Recognizing a nonpolar surface on a nucleoid-associated protein

A surface rich in methionine, leucine and alanine offers a binder plenty to bury, but few directional bonds to fix its orientation. Nucleoid-associated protein HY723_00270, from a Chloroflexota bacterium, poses this problem at a site formed by helices and adjoining loops, where glutamines lie among largely nonpolar side chains. All structures and outcomes described here are computed predictions, not experimental measurements.

Target sequence: MGMNRDMMARLQQMQERALKAQADLAEQVVEGTAGGGAVAIAITGGLAVKWLKIDAEVVDPGDVEMLEDLVTAALNEALQKVQELQTQQIAGLAGQFGLNLPR

Starting minibinder, 93 residues: SNALPTGAFFLRFLEFVVEQIEEMDADELEENKDIAEIMFLAFLREAERLEEEAEEEEDEEERRRIRRIRREMKRLMRRFRRIVRRKRRRRRR

Structure prediction before any mutation:
């Protein structure tokens, strides 16, 4: 059973809306922090790093491991926020397509 | 390179759909199974188009990446169909 013209148009519209949602996600930015804000990293919903900022007060050549831990923690927080953002965007899109989410 | 590839976003979307379908009771599933099937077909078809485009552009790395994504989408579709079959058996009572 082949797809008719109306079904083909609906599939194309879903594809176009999904591409738009991905593009919108790539423009959204979240921040992760650690050390009371001494390390902050900003990444996009598309996982592009925008910037990393490190307070000079936490830079100690005698304890590089601490700095590595702070950067790792800040990055992990940012990545968790991206996952939440992606889930929100995808859930909204699924609803637009007519998926009735469980109660 | 700094953004999620289109195929990966579609795969994440379909993973979300399967997660929601698993939480549905039989009546909710009947309301949603047809539109979910259409979503799978739409994104699999788009992934196929992307693989063909990568082949025409002789971008072997992209073609292989998209092929892997298509494989995962097909695995998810099989899982979706198993969930539908299982929950419809429960509904027959």
């Amino acid at each position: 059973m082949g797809m008719n013209r109306d079904m083909m148009a609906r599939l194309q519209q879903m594809q176009e809306r999904a591409l738009k949602a991905q593009a919108d996600l790539a423009e959204q930015v979240v921040e992760g922090t650690a050390g009371g804000g001494a390390v902050a990293i900003a990444i996009t919903g598309g996982l592009a790093v925008k910037w990393l900022k490190i307070d000079a007060e936490v830079v100690d050549p005698g304890d590089v491991e601490m700095l590595e831990d702070l950067v790792t923690a800040a990055l992990n927080e940012a990545l968790q926020k991206v996952q939440e953002l992606q889930t929100q965007q995808i859930a909204g899109l699924a609803g637009q397509f007519g998926l009735n989410l469980p109660r | 390179s700094n953004a999620l590839p289109t195929g990966a976003f579609f795969l994440r979307f379909l993973e979300f759909v399967v997660e929601q379908i698993e939480e549905m009771d039989a009546d909710e599933l009947e309301e949603n199974k047809d539109i979910a099937e259409i979503m799978f077909l739409a994104f699999l078809r788009e992934a196929e188009r992307l693989e063909e485009e990568a082949e025409e552009e002789e971008d072997e790395e992209e073609r292989r990446r998209i092929r892997r994504i298509r494989r995962e989408m097909k695995r998810l579709m099989r899982r979706f169909r198993r969930i539908v079959r299982r929950k419809r058996r429960r509904r027959r009572r």

The binder's first helix lays Phe9, Phe10, Phe13 and Phe16 across a target surface that includes Ala18, Ile90 and Phe97. Its second helix meets target Leu11, Met14 and Gln15, along with the loop around Leu99. Each round applies a set of binder mutations to the current lead, the best design up to that point.

In round 1, swap in F16R/E31D/F43Y and predicted binding ends up far weaker. In the current lead, Phe16 rests against target Ile90, Ala91 and Leu101, Phe43 meets target Ala18, and Glu31 only grazes target Asn100. The variant cannot be placed reliably, so its contacts are unknown. A charge and a hydroxyl plausibly suit those nonpolar surroundings poorly. The starting design stays.

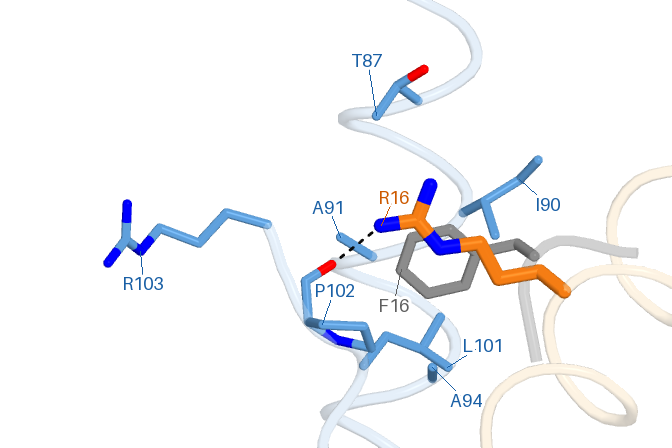
F16R near target Ile90, Ala91 and Leu101, with the old side chain gray, the new one orange and target residues blue. Here and below, any dashes link polar atoms that lie close in one sampled model; some don't hold up in repeat predictions, and the text doesn't count them.

In round 2, the binder is altered by F13L/F16V/R45W, and its predicted grip loosens greatly. Before the change, Phe13 lies among target Ile90, Leu93, Ala94 and Phe97, and Arg45 touches target Met8. No dependable complex emerges afterwards. Leucine and valine are nonpolar but smaller than phenylalanine, so lost volume may matter, although the new tryptophan could also contribute.

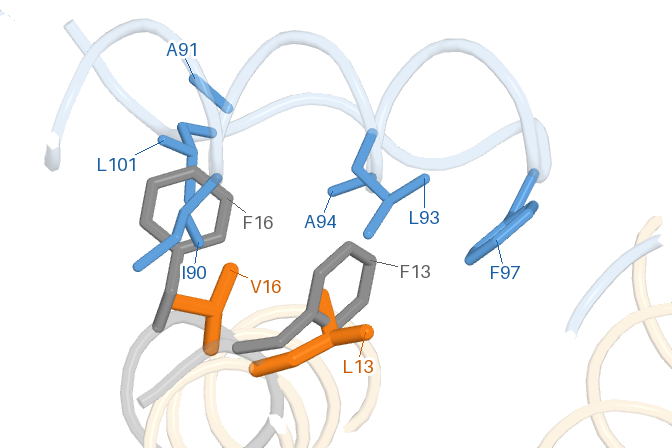
F13L/F16V beside target Ile90, Ala94, Phe97 and Leu101.

The predicted effect of Q20M/M24K/A42R in round 3 is sharply reduced target engagement. The current lead's Gln20 and Met24 cover the target loop around Pro102, while its Ala42 sits against target Leu11 and Met14, with a backbone hydrogen bond to target Gln15. The variant's position is unresolved. Arginine may be too large for so close an approach, and the mutations are dropped.

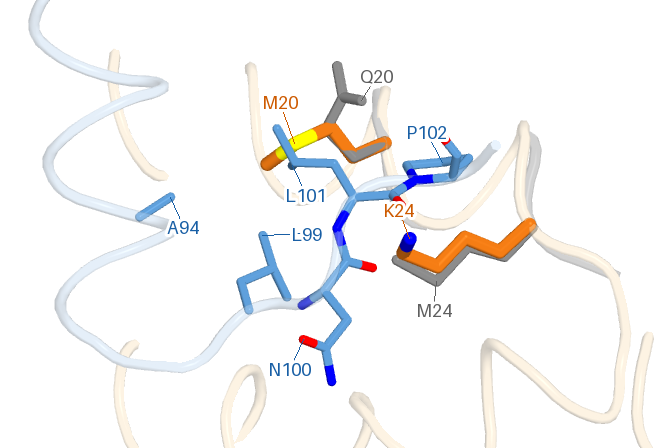
Q20M/M24K near target Leu101 and Pro102, with the variant laid onto the earlier design's pose.

Swap in D25T/I38L/R49K for round 4 and the design is predicted to bind more strongly. Binder Ile38 reaches only target Met14, whereas Leu38 also reaches Arg10 and Leu11. Moving the branch one carbon outward appears to fit this helix better, although a backbone hydrogen bond between binder Leu4 and target Gly46 is lost. Binder positions 25 and 49 make no persistent contact before or after, but may act indirectly. All three mutations are carried forward.

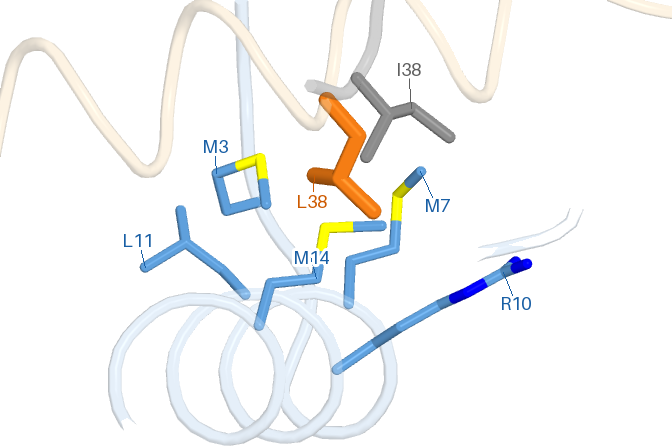
I38L beside target Arg10, Leu11 and Met14.

Round 5 alters the binder by P5A/F13W/L41V, and its modelled hold becomes far looser. Binder Pro5 offers a backbone hydrogen bond to target Gln22, and Leu41 brushes target Met3 and Leu11. The variant has no trustworthy placement for comparison. One reading is that tryptophan overfills the space binder Phe13 occupies between target Ile90 and Phe97.

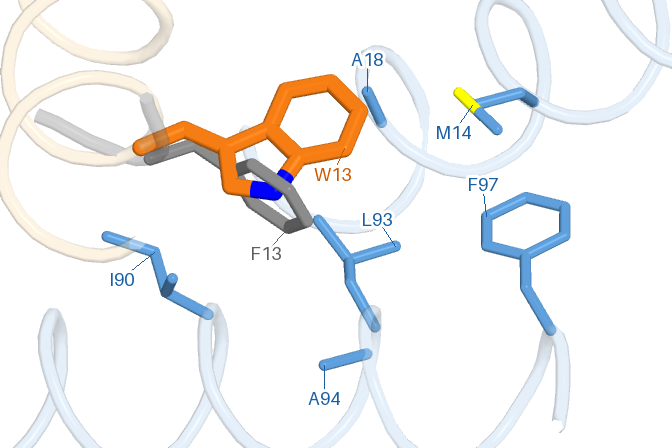
F13W among target Ile90, Leu93, Ala94 and Phe97.

With L4P/N32F/F43M in round 6, computed engagement falls far below that of the current lead. Binder Phe32 touches target Gly98 and Leu99 but lacks the amide through which Asn32 bonds to the backbone of target Asn100. Binder Pro4 gives up leucine's contact with target Gly46, while Met43 still meets target Ala18. A regained hydrogen bond from binder Thr6 to target Gln22 seems too little to offset losses at both loops.

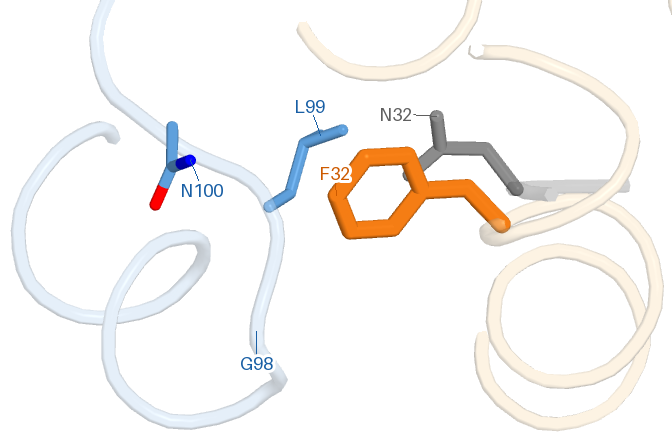
N32F beside target Gly98, Leu99 and Asn100.

In round 7, swap in T6A/R45Q/R85E and a stronger binder is predicted. In the current lead, Arg45 merely skims target Met8, Leu11 and Gln15, whereas its replacement hydrogen-bonds to Gln15. Amides can both donate and accept, so this pairing plausibly helps. Binder position 6 stays in marginal contact with target Leu19 and Gln22, and position 85 stays off the interface. The set joins the current lead.

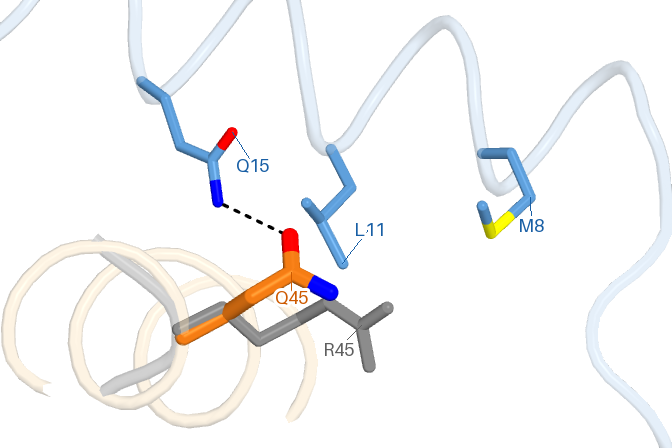
R45Q near target Met8, Leu11 and Gln15.

The binder is altered by A3S/I35V/M39F in round 8, which loosens its predicted grip. Binder Ile35 spans target Met14, Phe97, Gly98 and Leu99, but the shorter valine keeps only Phe97 and Leu99. Binder Phe39 adds target Leu99, yet Phe13 parts from target Phe97, suggesting that the new ring disturbs neighboring packing. Binder position 3 loses only a faint touch on target Gly46. None is kept.

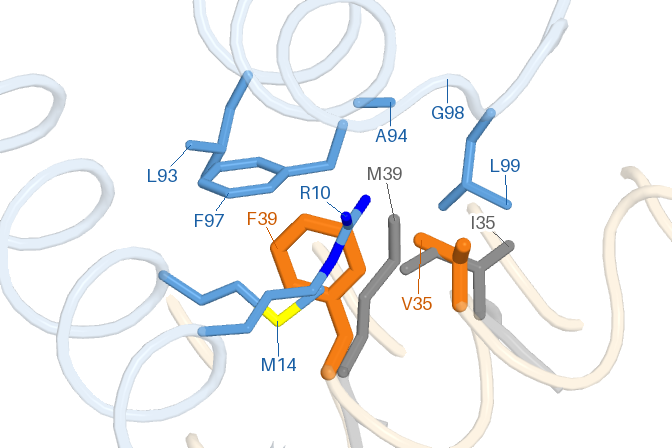
I35V/M39F near target Met14, Phe97 and Leu99.

The effect of A6S/Q20W/E23M in round 9 is reduced engagement in the model. Binder Trp20 reaches target Ala94, Leu99 and Pro102 as well as glutamine's partner, Leu101, and binder Met23 settles against Pro102. Meanwhile binder Ser6 drifts out of contact and Ile35 leaves target Gly98. The contacts do not readily explain the decline, and the current lead stands.

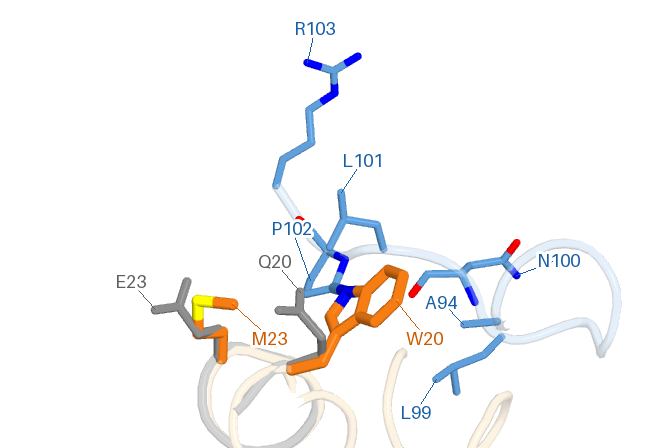
Q20W/E23M near target Ala94, Leu99, Leu101 and Pro102.

Swap in F9Y/F16E/Q45E for round 10 and the binder is expected to end up far weaker. Its Tyr9 gains a hydrogen bond to target Gln89, and its Glu45 keeps the bond to target Gln15. Binder Glu16 forms a salt bridge with target Arg103 but abandons Ala91 and Leu101. A carboxylate is costly to strip of water, and the ion pair probably fails to repay the lost aromatic packing.

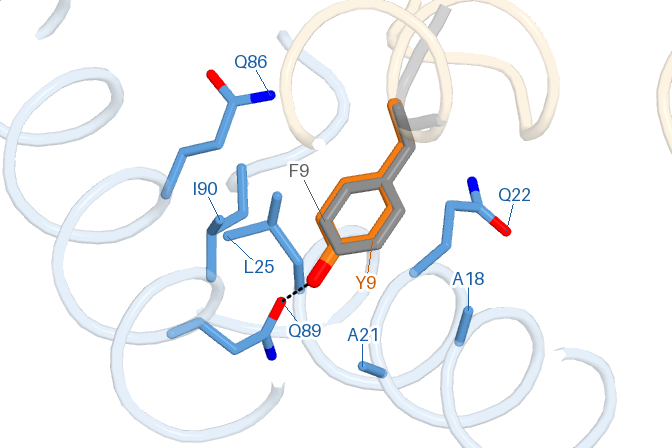
F9Y among target Gln22, Leu25, Gln86, Gln89 and Ile90.

In round 11, F16I/M24K/I35V alters the binder, and its computed grip slackens greatly. Binder Ile16 retains only target Ile90, Lys24 leaves target Pro102, and Val35 again misses target Met14 and Gly98. The hydrogen bond from binder Asn32 to target Asn100 also disappears. Together these losses suggest that the target loop needs support from well-sized nonpolar side chains.

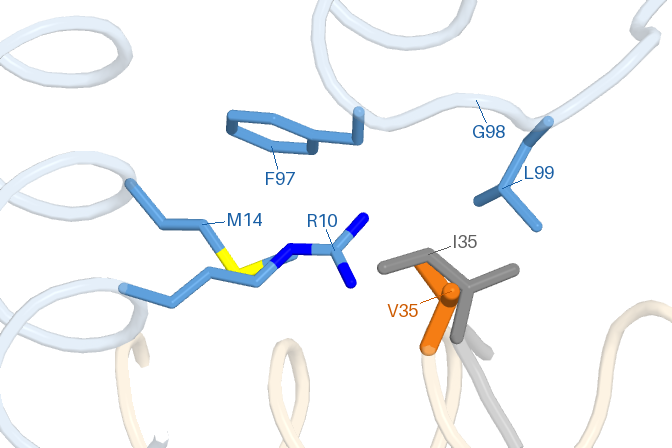
I35V beside target Met14, Phe97, Gly98 and Leu99.

For N2S/R12E/F13N in round 12, predicted engagement is greatly reduced. In the current lead, Asn2 lies at the fringe near target Gly46, Arg12 hydrogen-bonds to target Gln86, and Phe13 fills its nonpolar hollow. The variant finds no credible binding position. A small polar amide is probably a poor substitute for that ring, although the adjacent charge reversal may share responsibility.

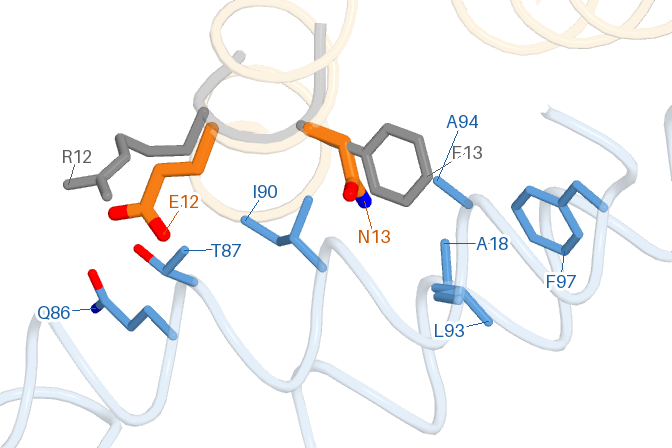
R12E/F13N near target Gln86, Ile90 and Phe97, with the variant laid onto the earlier design's pose.

In round 13, swap in N32D/F43L/Q45N and modelled binding ends up weaker. Binder Asp32 leaves target Leu99 and Asn100 and only grazes Arg10. Aspartate resembles asparagine in shape but cannot donate a side-chain hydrogen bond, which may explain the departure. Binder Leu43 also loses target Ala18, while Asn45 preserves the bond to target Gln15 and touches Leu11. The set is discarded.

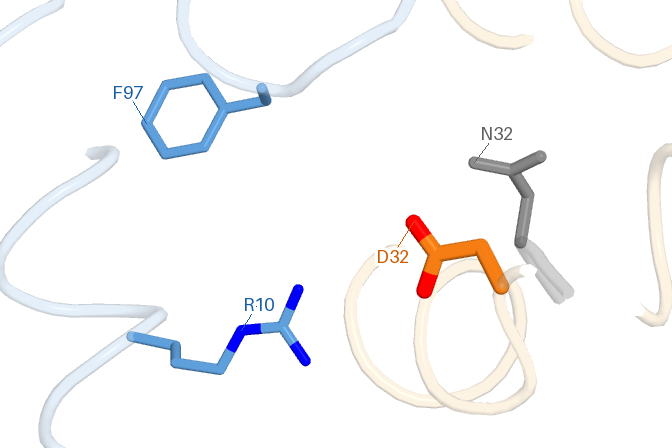
N32D near target Arg10 and Phe97, with the old binder laid onto the new pose.

Round 14 alters the binder by N2P/E46I/I66L, leaving its predicted hold much looser. Binder Glu46 leans on target Gln15, whereas none of the new residues makes lasting contact. Nearby, binder Ala42 loses target Leu11 and its backbone bond to Gln15, and binder Phe43 loses target Ala18. The second helix appears to shift, though which mutation moves it is uncertain.

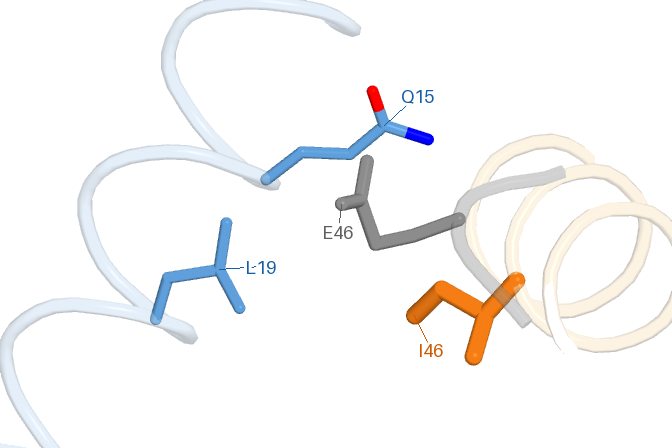
E46I beside target Gln15 and Leu19.

The computed effect of F10E/Q20F/A42E in round 15 is a steep fall in engagement. The current lead's Phe10 covers target Ala18 and Leu19, its Gln20 meets target Leu101, and its Ala42 faces target Leu11 and Met14. No reliable arrangement is found for the variant. Carboxylates at binder positions 10 and 42 would face largely nonpolar surfaces, a likely penalty.

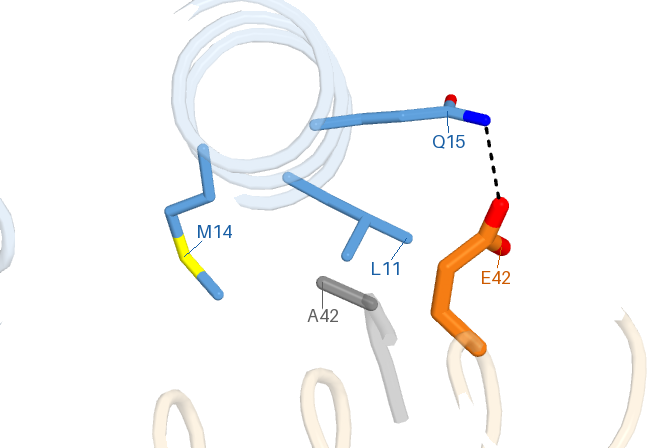
A42E near target Leu11, Met14 and Gln15.

Swap in M24T/A42Q/Q45N for round 16 and predicted affinity ends up far lower. The complex becomes too uncertain to show whether contacts with target Pro102, Leu11, Met14 or Gln15 survive. Neutral glutamine at binder position 42 now accompanies the same result as arginine and glutamate. This points to size more than charge, although none of these substitutions is tested alone.

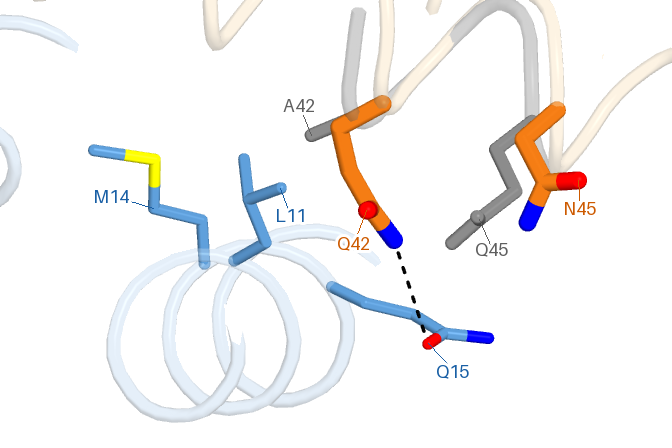
A42Q/Q45N beside target Leu11, Met14 and Gln15.

In round 17, the binder is altered by P5M/F9Y/R68E, and its predicted grip tightens. Binder Tyr9 keeps phenylalanine's contacts with target Ala18, Gln22, Leu25 and Ile90, adds Ala21 and Gln86, and hydrogen-bonds to Gln89. Binder Met5 rests on target Gly46, where proline only brushed Gln22, and binder position 68 remains out of contact. The tyrosine bond also forms in round 10, which suggests that the accompanying glutamates cause that decline. All three mutations are kept.

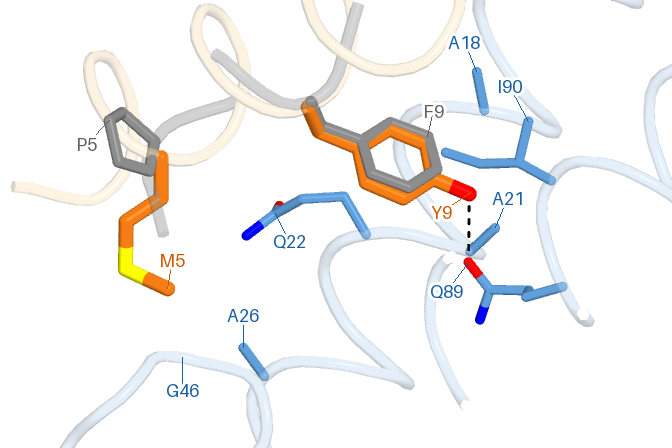
P5M/F9Y near target Ala18, Gln22, Gly46, Gln89 and Ile90.

The best design overall comes from round 17. It carries P5M/T6A/F9Y/D25T/I38L/R45Q/R49K/R68E/R85E and is predicted to bind far better than the start, through a confidently modelled interface.

Final sequence: SNALMAGAYFLRFLEFVVEQIEEMTADELEENKDIAELMFLAFLQEAEKLEEEAEEEEDEEERRRIREIRREMKRLMRRFRRIVERKRRRRRR

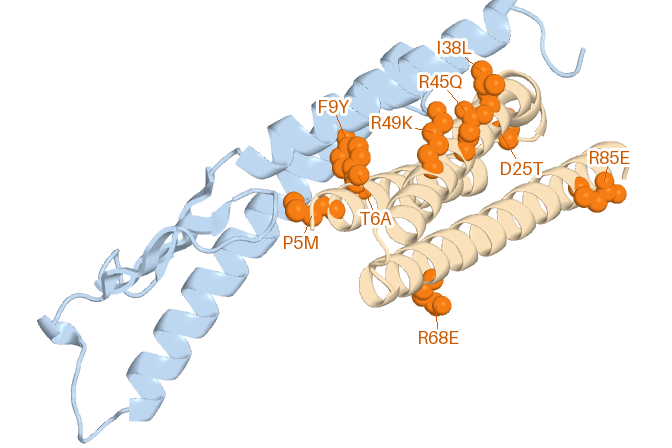
The whole final complex, with the target pale blue, the binder pale orange and side chains that differ from the start as orange spheres.

For this target, the predictions favor an aromatic face on the binder's first helix. Phe10 covers target Ala18 and Leu19, while Phe13 and Phe16 share the surface around target Ile90 and Ala94. Tyrosine suits binder position 9, where its hydroxyl can reach target Gln89. On the second helix, they favor Ile35, Leu38, Met39 and Phe43 around target Met14, with a small alanine at position 42. Amides at binder positions 32 and 45 supply hydrogen bonds to the target's Asn100 backbone and to its Gln15, and methionines at positions 5 and 24 reach the target's loops.

Because the mutations come in groups, each preference remains an inference. The predictions disfavor shrinking or adding polarity to the binder's central phenylalanines, enlarging position 13 or 42, shortening Ile35, and removing the donor at position 32. They also counsel caution in replacing binder Glu46. An added salt bridge or a broader ring appears to be worth little if the existing nonpolar fit is disturbed.